A histidine on a surface loop is the landmark of this site on Imm1, an immunity protein from Pseudonocardiaceae. The site also includes an aromatic stretch of strand and loops carrying proline, aspartate and arginine. The binder is a nanobody, numbered sequentially along its chain, as is the target. All structures and binding outcomes here are computed estimates, and none has been measured.

Target sequence: MVALEAWFDRNAEGPTIVHTPAELDAVLDTVVEWNMPTTVQLLTADNPGHVLLDVGLDARTGRGVLYYFGPDKPDGWISKGPYAAEPPPIYYFTGSDTEFPADAEIPLADARRAAHEFMHNGGGWPNGIEGQPRWD

Starting nanobody: QLQLVESGGGLVQAGGSLRLSCTASGSANIFGWFRQGPGKEREFVASIQVKHGGDYYADSVKGRFTISRDNAKNTLYLQMNSLKSEDTAVYYCAAAVRLRHHLRYRHWGKGTRVTVSS

Co-folded model of the target and the binder:
């Protein structure tokens, strides 16, 4: 388990530092309460900027998305789920939009669990979530 | 188009040292070194964050390799000490750039060969 930097609030001057699973849930709960498709960017606090997991959360649909950048996935890695969104889903990170592939969405509970797996496994791709390469 | 040109590869005895260089034609968020040994998949070696200078290393090279950057020359370095035969590989310079809100290594050099002899 590692400490995280959580970036999600464009009005904040810096990240929220997360040391525990409860603190992680507090961040995720805050973003879910905004009730719009929003990304929390998680960085490992000891290596910020070199490994990240973007956790997209959308309470309106009960869905989320993942984007992973790290040394073993230099091209990026995206969640692959059971949905076929049309139009392709859009999630916002600090006011900037990101379009994901139509099949990227996973259940919201799985996106939340993936954030915890990233914390517990020390900054790797979350266990038990299917991924796909980024092609664009 | 960001271009990356590696140099400094060569033949070196085990236990020796070698310094690789990579000249970049533009900016990136992260510069990194990757390597591909004979019959192996490409693997991460080290990276450095341009804005804040933070570095990150694969476990197999920690304590032996040092990544650094000269901002004025837009040049990335990899100092390799205590070289082992398993460090034999083609070493690639790479640059990660955020595009459409996603960070990924988008630009790669052609590589420079390092051979470590016993």
């Amino acid at each position: 388990m590692v400490a995280l930097e959580a970036w999600f609030d464009r009005n904040a001057e810096g990240p929220t530092i997360v040391h525990t699973p409860a603190e992680l849930d507090a961040v995720l709960d805050t973003v879910v309460e905004w009730n719009m498709p929003t990304t929390v960017q998680l960085l490992t606090a000891d290596n910020p900027g070199h490994v990240l997991l973007d956790v997209g959360l959308d309470a309106r649909t009960g869905r989320g998305v993942l984007y992973y950048f790290g040394p073993d996935k230099p091209d990026g890695w995206i969640s692959k789920g059971p949905y076929a969104a049309e139009p392709p889903p859009i999630y916002y990170f600090t006011g900037s939009d990101t379009e994901f592939p139509a099949d990227a969405e996973i259940p919201l509970a799985d996106a939340r669990r993936a954030a915890h797996e990233f914390m517990h496994n020390g900054g790797g791709w979350p266990n038990g979530i299917e991924g796909q390469p980024r092609w664009d | 188009q960001l271009q990356l040109v590696e140099s400094g590869g060569g033949l070196v005895q085990a236990g020796g040292s070698l310094r690789l260089s990579c000249t970049a034609s533009g900016s990136a968020n992260i510069f990194g070194w990757f390597r591909q040994g004979p019959g192996k998949e490409r693997e991460f070696v080290a990276s450095i964050q341009v804005k804040h200078g933070g570095d990150y290393y694969a476990d197999s090279v920690k304590g032996r390799f040092t990544i650094s950057r000269d901002n004025a020359k837009n040049t990335l370095y990899l100092q390799m000490n205590s070289l082992k035969s398993e460090d034999t590989a083609v070493y690639y310079c790479a640059a990660a750039v955020r595009l459409r809100h996603h960070l990924r290594y988008r630009h790669w050099g052609k590589g420079t060969r390092v051979t470590v002899s016993s």

At the start, the landmark, target His50, is surrounded by binder Ile30, Ser47, Gln49, Gly54 and Tyr56. The binder's long third loop lies across target Tyr67 and Phe69 and reaches Pro74 and Arg134. Each step makes substitutions in the binder and is compared with the reference, the best design so far.

## Step 1: Positions 52 and 104

Binder His52 has no lasting contact. Binder Arg104 forms a salt bridge with target Asp75 and hydrogen bonds to the Asp75 and Asp136 backbones, close to target Arg134. With His52→Asn and Arg104→Ser, does predicted binding go up, go down or stay flat?

Result: Up, and this variant becomes the reference. Asn52 stays unengaged, while Ser104 rests against Asp75 and hydrogen bonds to Arg134. Binder Arg106 gains a salt bridge with Asp136, and binder Gln49 a hydrogen bond to target His50. Relief of repulsion between arginines may contribute, though neither substitution is tested alone.

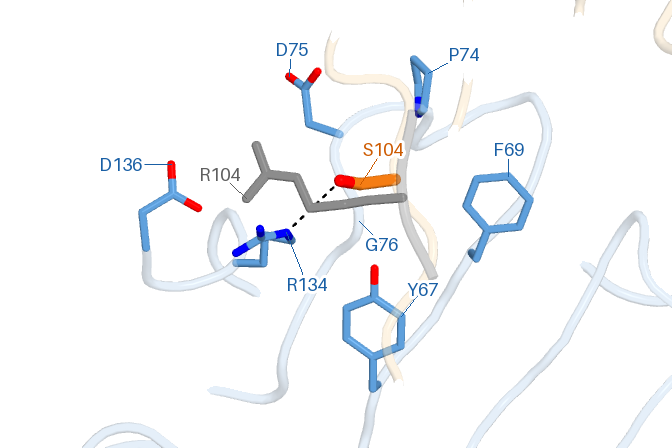
Arg104→Ser near target Asp75, Arg134 and Asp136, with the old side chain gray, the new one orange and target residues blue. The close-ups each come from a single predicted structure, whose polar contacts are dashed; the text goes by what most predictions agree on, which may be fewer bonds.

## Step 2: Positions 49 and 104

Binder Gln49 hydrogen bonds to target His50 and the Pro48 backbone, while Ser104 engages target Asp75 and Arg134. What is your verdict on Gln49→Asn with Ser104→Gly: tighter, looser or the same?

Result: Much looser, by prediction. Asn49 touches His50 without those hydrogen bonds, and Gly104 only grazes the target. Lost polar contacts at either position could be responsible.

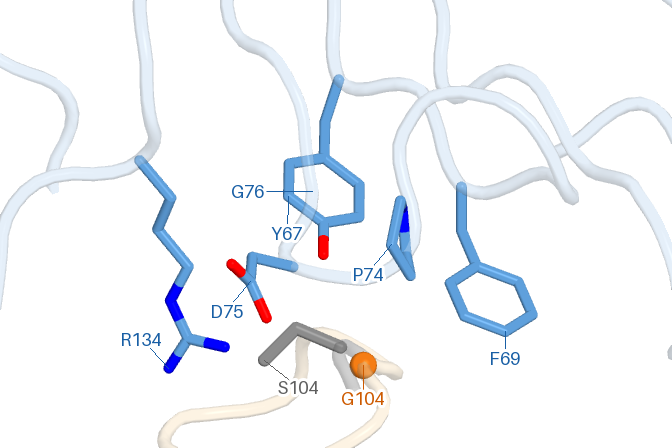
Ser104→Gly beside target Pro74, Asp75 and Arg134.

## Step 3: Positions 56 and 103

Binder Tyr56 lies against target Asn47, His50, Val51 and Pro71. Binder Leu103 covers target Phe69, and its backbone hydrogen bonds to Tyr67. Would Tyr56→Lys with Leu103→Lys leave binding unaffected?

Result: No, predicted binding drops sharply, and the nanobody cannot be placed reliably. Burying charge on largely nonpolar surfaces is probably costly, but the two effects cannot be separated.

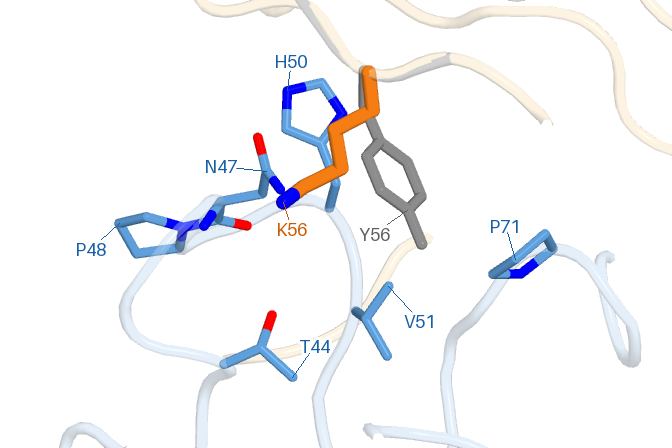
Tyr56→Lys, overlaid on the reference pose, with target Asn47, His50, Val51 and Pro71.

## Step 4: Position 30

In the reference, binder Ile30 leans on target Phe69. Is Ile30→Lys likely to reinforce the interaction?

Result: No, it is predicted to undermine it severely. No trustworthy bound arrangement emerges, so we can only infer that a charged side chain suits this spot beside the aromatic ring poorly.

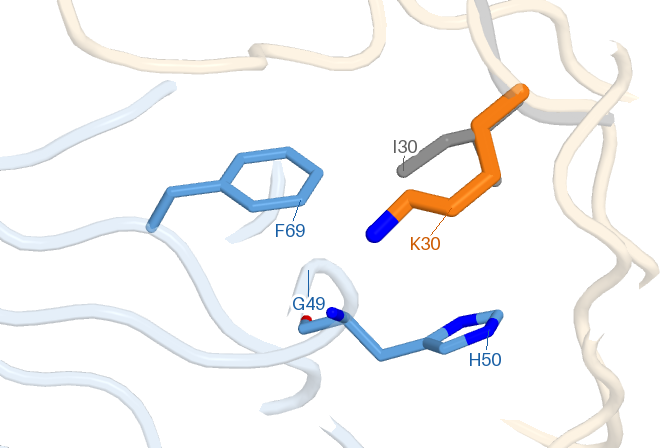
Ile30→Lys, overlaid on the reference pose, near target His50 and Phe69.

## Step 5: Position 102

Binder His102 sits against target Tyr67 and Phe100. Up, down or flat: where does His102→Leu take predicted binding?

Result: Up, and the substitution is carried forward. Leu102 nestles against target Tyr67, Thr98 and Arg134. The backbones of binder Leu99 and Leu102 now hydrogen bond to Arg134, and binder Arg106 bonds to the target's Asp136 backbone. A medium-sized nonpolar side chain seems to let the surrounding loop settle against the target.

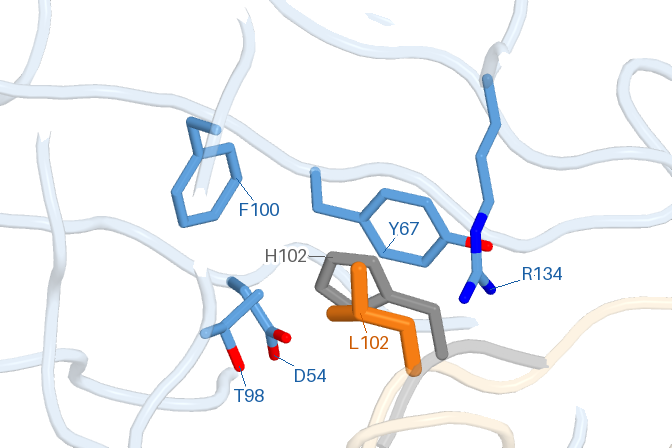
His102→Leu among target Tyr67, Thr98, Phe100 and Arg134.

## Step 6: Position 102

Binder Leu102 touches target Tyr67, Thr98 and Arg134. Does Leu102→Tyr make binding tighter, looser or the same?

Result: Looser in the model. Tyr102 additionally reaches target Ile78 and Asp136 and hydrogen bonds to the target's Glu99 backbone. However, the backbone bonds from binder positions 99 and 102 to Arg134 disappear. The larger ring may win its contacts by displacing the loop.

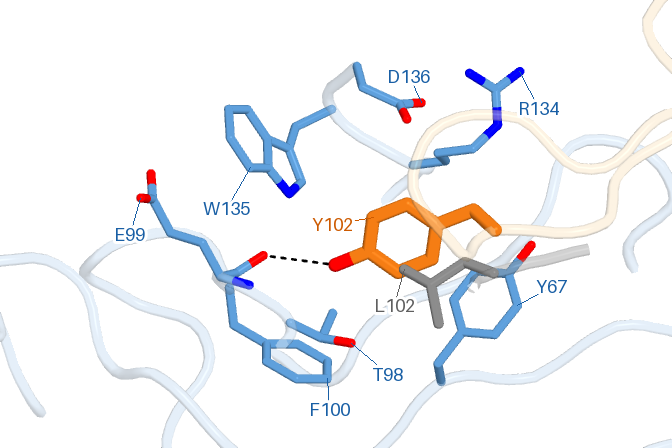
Leu102→Tyr with target Tyr67, Glu99, Arg134 and Asp136.

## Step 7: Position 56

The ring of binder Tyr56 spans target Asn47, His50, Val51 and Pro71. Is it true that Tyr56→Asn would leave binding unchanged?

Result: No, computed binding falls steeply. Asn56 hydrogen bonds to Asn47 and touches His50 but lets go of Val51 and Pro71, and the binder's backbone bonds to target Arg134 also vanish. A small polar group apparently cannot replace broad aromatic packing.

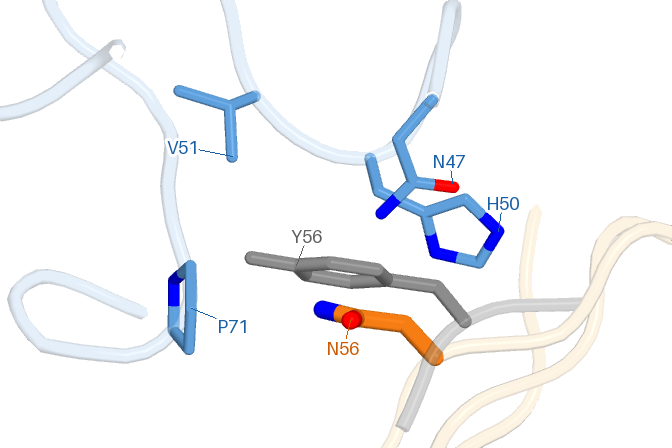
Tyr56→Asn facing target Asn47, His50, Val51 and Pro71.

## Step 8: Position 103

Binder Leu103 presses on target Phe69, with its backbone bonded to Tyr67. Should Leu103→Tyr strengthen the interaction?

Result: No, the prediction is much weaker binding. Tyr103 keeps both contacts, while binder Gln49 loses its hydrogen bond to target His50 and touches target Gly49. These modest shifts do not explain so large a loss.

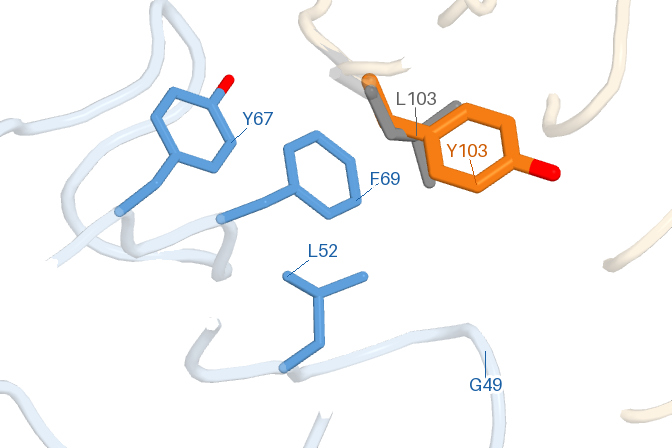
Leu103→Tyr near target Leu52, Tyr67 and Phe69.

## Step 9: Position 103

The reference still has Leu103 against target Phe69 and bonded to Tyr67. Does Leu103→Trp send predicted binding up or down, or leave it flat?

Result: Down, though less than with tyrosine. Trp103 preserves both contacts and adds target Leu52, so the contacts again offer no explanation. Leucine's nonaromatic shape may simply fit better.

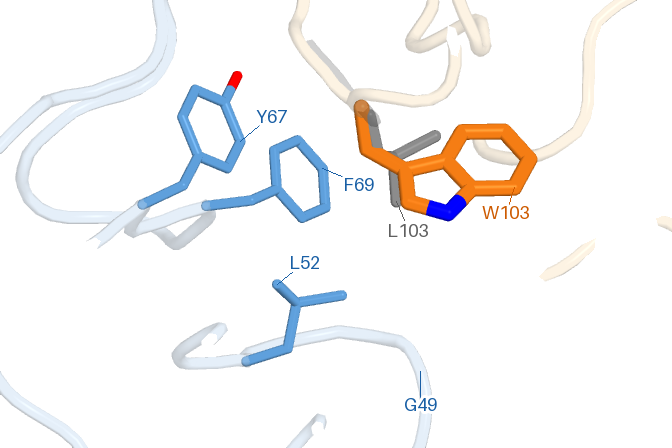
Leu103→Trp beside target Leu52, Tyr67 and Phe69.

## Step 10: Position 47

Binder Ser47 hydrogen bonds to target His50. Tighter, looser or the same with Ser47→Lys?

Result: Predicted to be far looser, with no dependable model of the complex. A long, charged lysine probably cannot fit where the small hydroxyl meets the histidine.

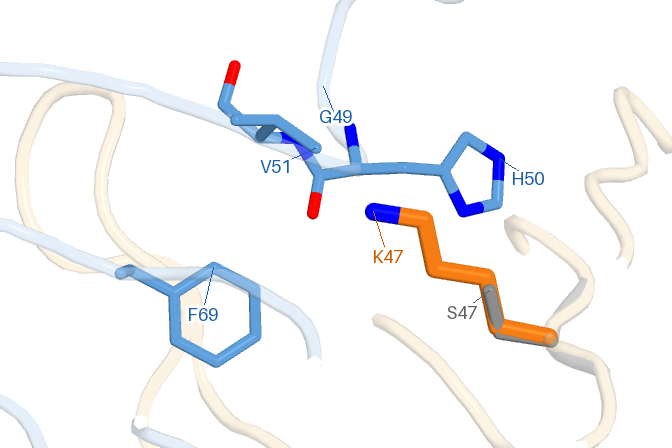
Ser47→Lys, overlaid on the reference pose, near target His50 and Val51.

## Step 11: Positions 56 and 104

Binder Tyr56 covers the patch around target His50, while Ser104 touches target Asp75 and hydrogen bonds to Arg134. Would binding be unaffected by Tyr56→Thr with Ser104→Arg?

Result: No, modelled binding drops a long way. Thr56 touches only His50. Arg104 forms a salt bridge with target Asp136 but brings positive charge back beside Arg134, which loses its bonds to the binder backbone. Both substitutions plausibly hurt, in line with steps 1 and 7.

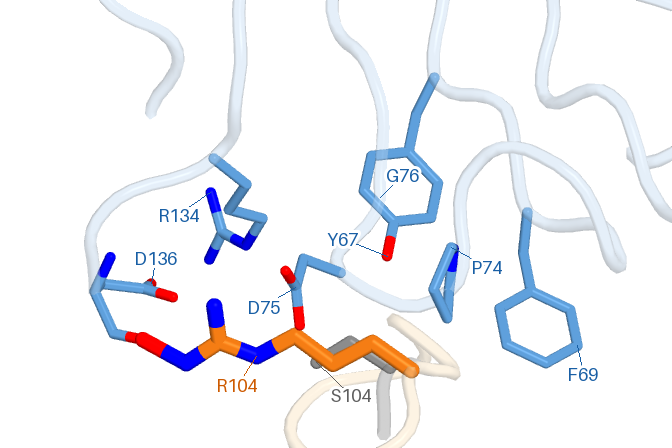
Ser104→Arg near target Asp75, Arg134 and Asp136.

## Step 12: Positions 100 and 102

Binder Arg100 only brushes target Thr98 and Asp136, while Leu102 fits against target Tyr67, Thr98 and Arg134. Is Arg100→Ser with Leu102→Tyr likely to reinforce binding?

Result: No, the pair is expected to undermine it badly. Ser100 finds no stable partner. Tyr102 again bonds to the target's Glu99 backbone, and the binder's backbone bonds to Arg134 are lost. The drop exceeds that for tyrosine alone, suggesting that Arg100 matters despite its light contact.

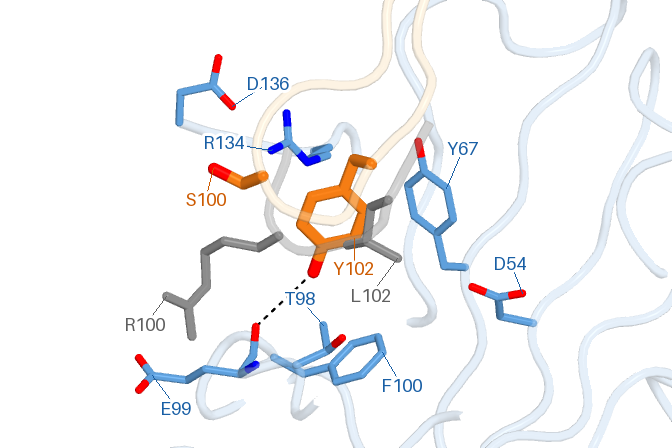
Arg100→Ser and Leu102→Tyr with target Tyr67, Thr98, Glu99 and Arg134.

## Step 13: Position 105

Binder Tyr105 lies against target Phe69 and Pro74 and shares a backbone hydrogen bond with that proline. Is predicted binding up, down or flat after Tyr105→Thr?

Result: Far down, and the binder's placement becomes uncertain. Threonine is probably too short to bridge the two target rings.

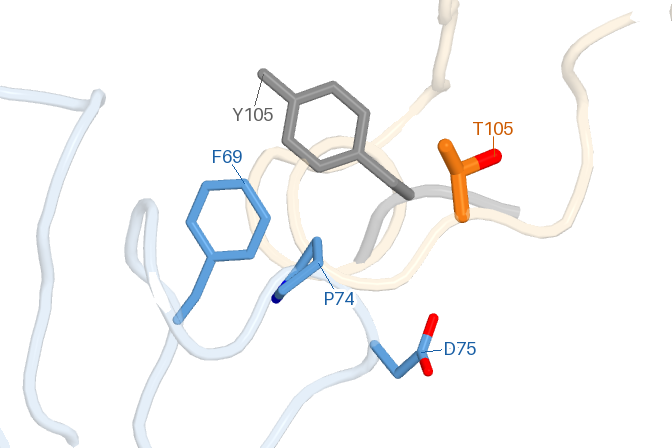
Tyr105→Thr, overlaid on the reference pose, with target Phe69, Pro74 and Asp75.

## Step 14: Positions 49 and 99

Binder Gln49 hydrogen bonds to target His50 and the Pro48 backbone. Binder Leu99 meets target Arg134 through its backbone alone. What is your verdict on Gln49→Asn with Leu99→Asp: tighter, looser or the same?

Result: Tighter by prediction, and both substitutions enter the reference. Asn49 keeps the Pro48 bond and touches His50 without bonding to it. Asp99 retains the backbone bond and adds a salt bridge to Arg134, despite lying near negatively charged target Asp136. Binder His101 gains a bond to the target's Asp97 backbone, while binder Ile30 leaves target Phe69. The new charge pair is a plausible cause, but its effect is not isolated.

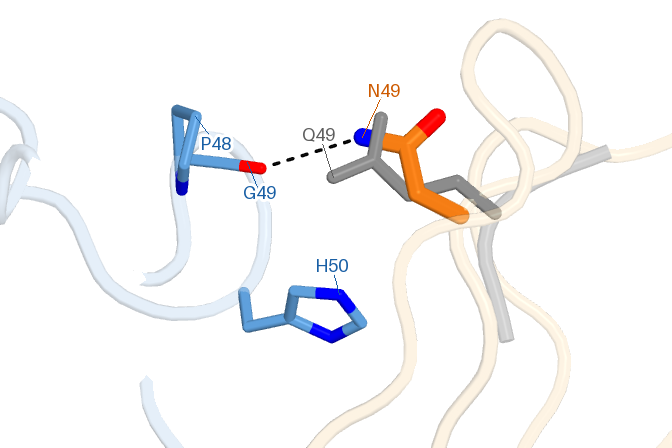
Gln49→Asn beside target Pro48, Gly49 and His50.

## Step 15: Position 102

Binder Leu102 still contacts target Tyr67, Thr98 and Arg134. Is it true that Leu102→Thr would make no difference to binding?

Result: No, predicted binding falls heavily. Thr102 touches only Tyr67, and binder Asp99 loses both its backbone bond and its salt bridge to Arg134. The smaller, more polar residue seems unable to keep the loop seated.

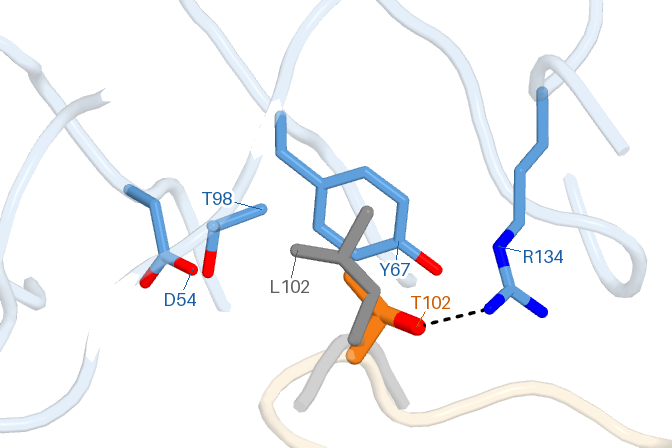
Leu102→Thr among target Tyr67, Thr98 and Arg134.

## Step 16: Positions 52 and 100

Binder Asn52 skims target Pro48. Binder Arg100 now forms a salt bridge with target Asp136, near Arg134. Would Asn52→Ser with Arg100→Gly reinforce the interaction?

Result: No, the computed interaction is far weaker. Ser52 holds no contact, Gly100 scarcely reaches target Ser96, and binder Asn49 and Asp99 lose their hydrogen bonds to the target. The missing salt bridge and glycine's flexibility may be to blame, though Ser52 could contribute.

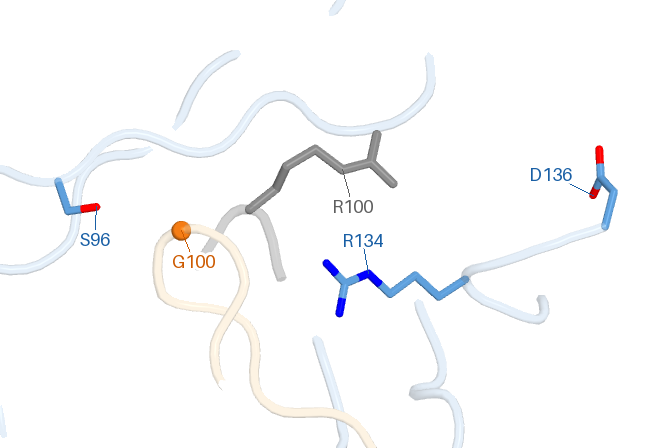
Arg100→Gly with target Ser96, Arg134 and Asp136.

## Step 17: Position 102

Binder Leu102 rests on target Tyr67, Thr98 and positively charged Arg134. Up, down or flat: how does Leu102→Glu affect predicted binding?

Result: Down, by a wide margin. Glu102 forms a salt bridge with Arg134 but packs only against Tyr67, and binder Asp99 loses its own bridge and backbone bond to that arginine. Binder His101 gains contacts with target Gln41, Asp54 and Phe93, suggesting a shifted loop. The two acids may be competing for one partner.

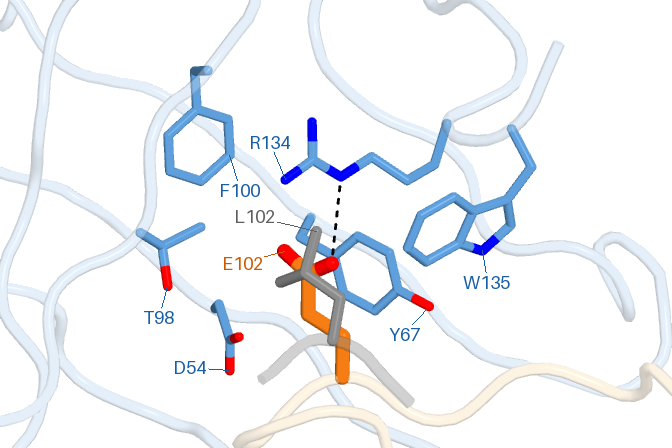
Leu102→Glu near target Asp54, Tyr67, Thr98 and Arg134.

## Step 18: Position 56

Binder Tyr56 lies across target Asn47, His50, Val51 and Pro71. Is binding tighter, looser or the same with Tyr56→Glu?

Result: Much looser in the prediction, which settles on no convincing complex. Glutamate lacks the broad ring and probably pays a price for bringing charge to valine and proline.

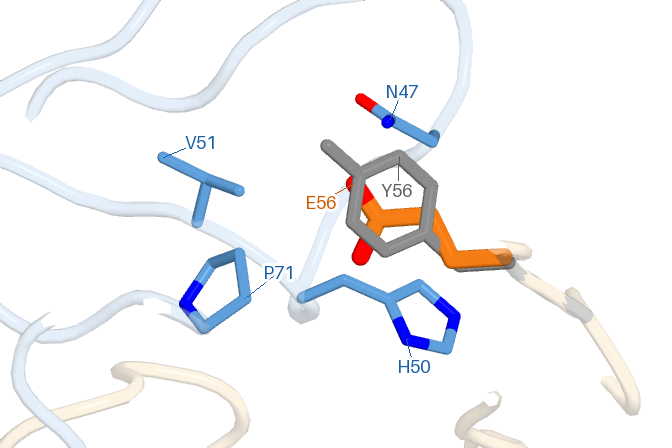
Tyr56→Glu, overlaid on the reference pose, with target Asn47, His50, Val51 and Pro71.

## What the predictions favor

The overall best is the design from step 14, predicted to bind far better than the start. It carries Gln49→Asn, His52→Asn, Leu99→Asp, His102→Leu and Arg104→Ser.

Final nanobody: QLQLVESGGGLVQAGGSLRLSCTASGSANIFGWFRQGPGKEREFVASINVKNGGDYYADSVKGRFTISRDNAKNTLYLQMNSLKSEDTAVYYCAAAVRDRHLLSYRHWGKGTRVTVSS

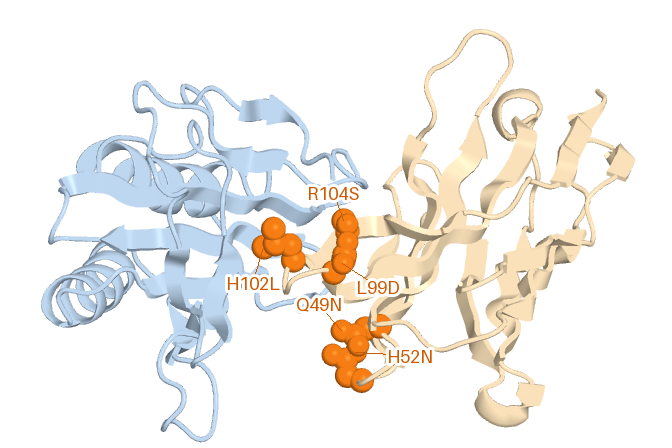
The final complex, with the target pale blue, the binder pale orange and side chains that differ from the start as orange spheres.

Around target His50, the predictions favor a small hydrogen-bonding serine at binder position 47 and a broad tyrosine ring at 56. Over target Phe69 and Pro74, they favor binder Leu103 and Tyr105, with isoleucine preferred to lysine at nearby position 30.

Target Arg134 appears best served by a loop whose backbone can reach it. In the favored binder, Leu102 supplies nonpolar packing, Ser104 a neutral hydrogen bond and Asp99 an opposite charge, while Arg100 and Arg106 pair with target Asp136. Of these, only the leucine is tested in isolation.

The predictions argue against lysine at binder positions 30 and 47, removing the rings at 56 and 105, and adding a ring at 103. They also disfavor bulkier, shorter or acidic replacements for Leu102 and, less certainly, glycine at 100 or 104 and arginine at 104. On this target, they reward a new contact mainly when the existing packing and the backbone bonds to Arg134 survive alongside it.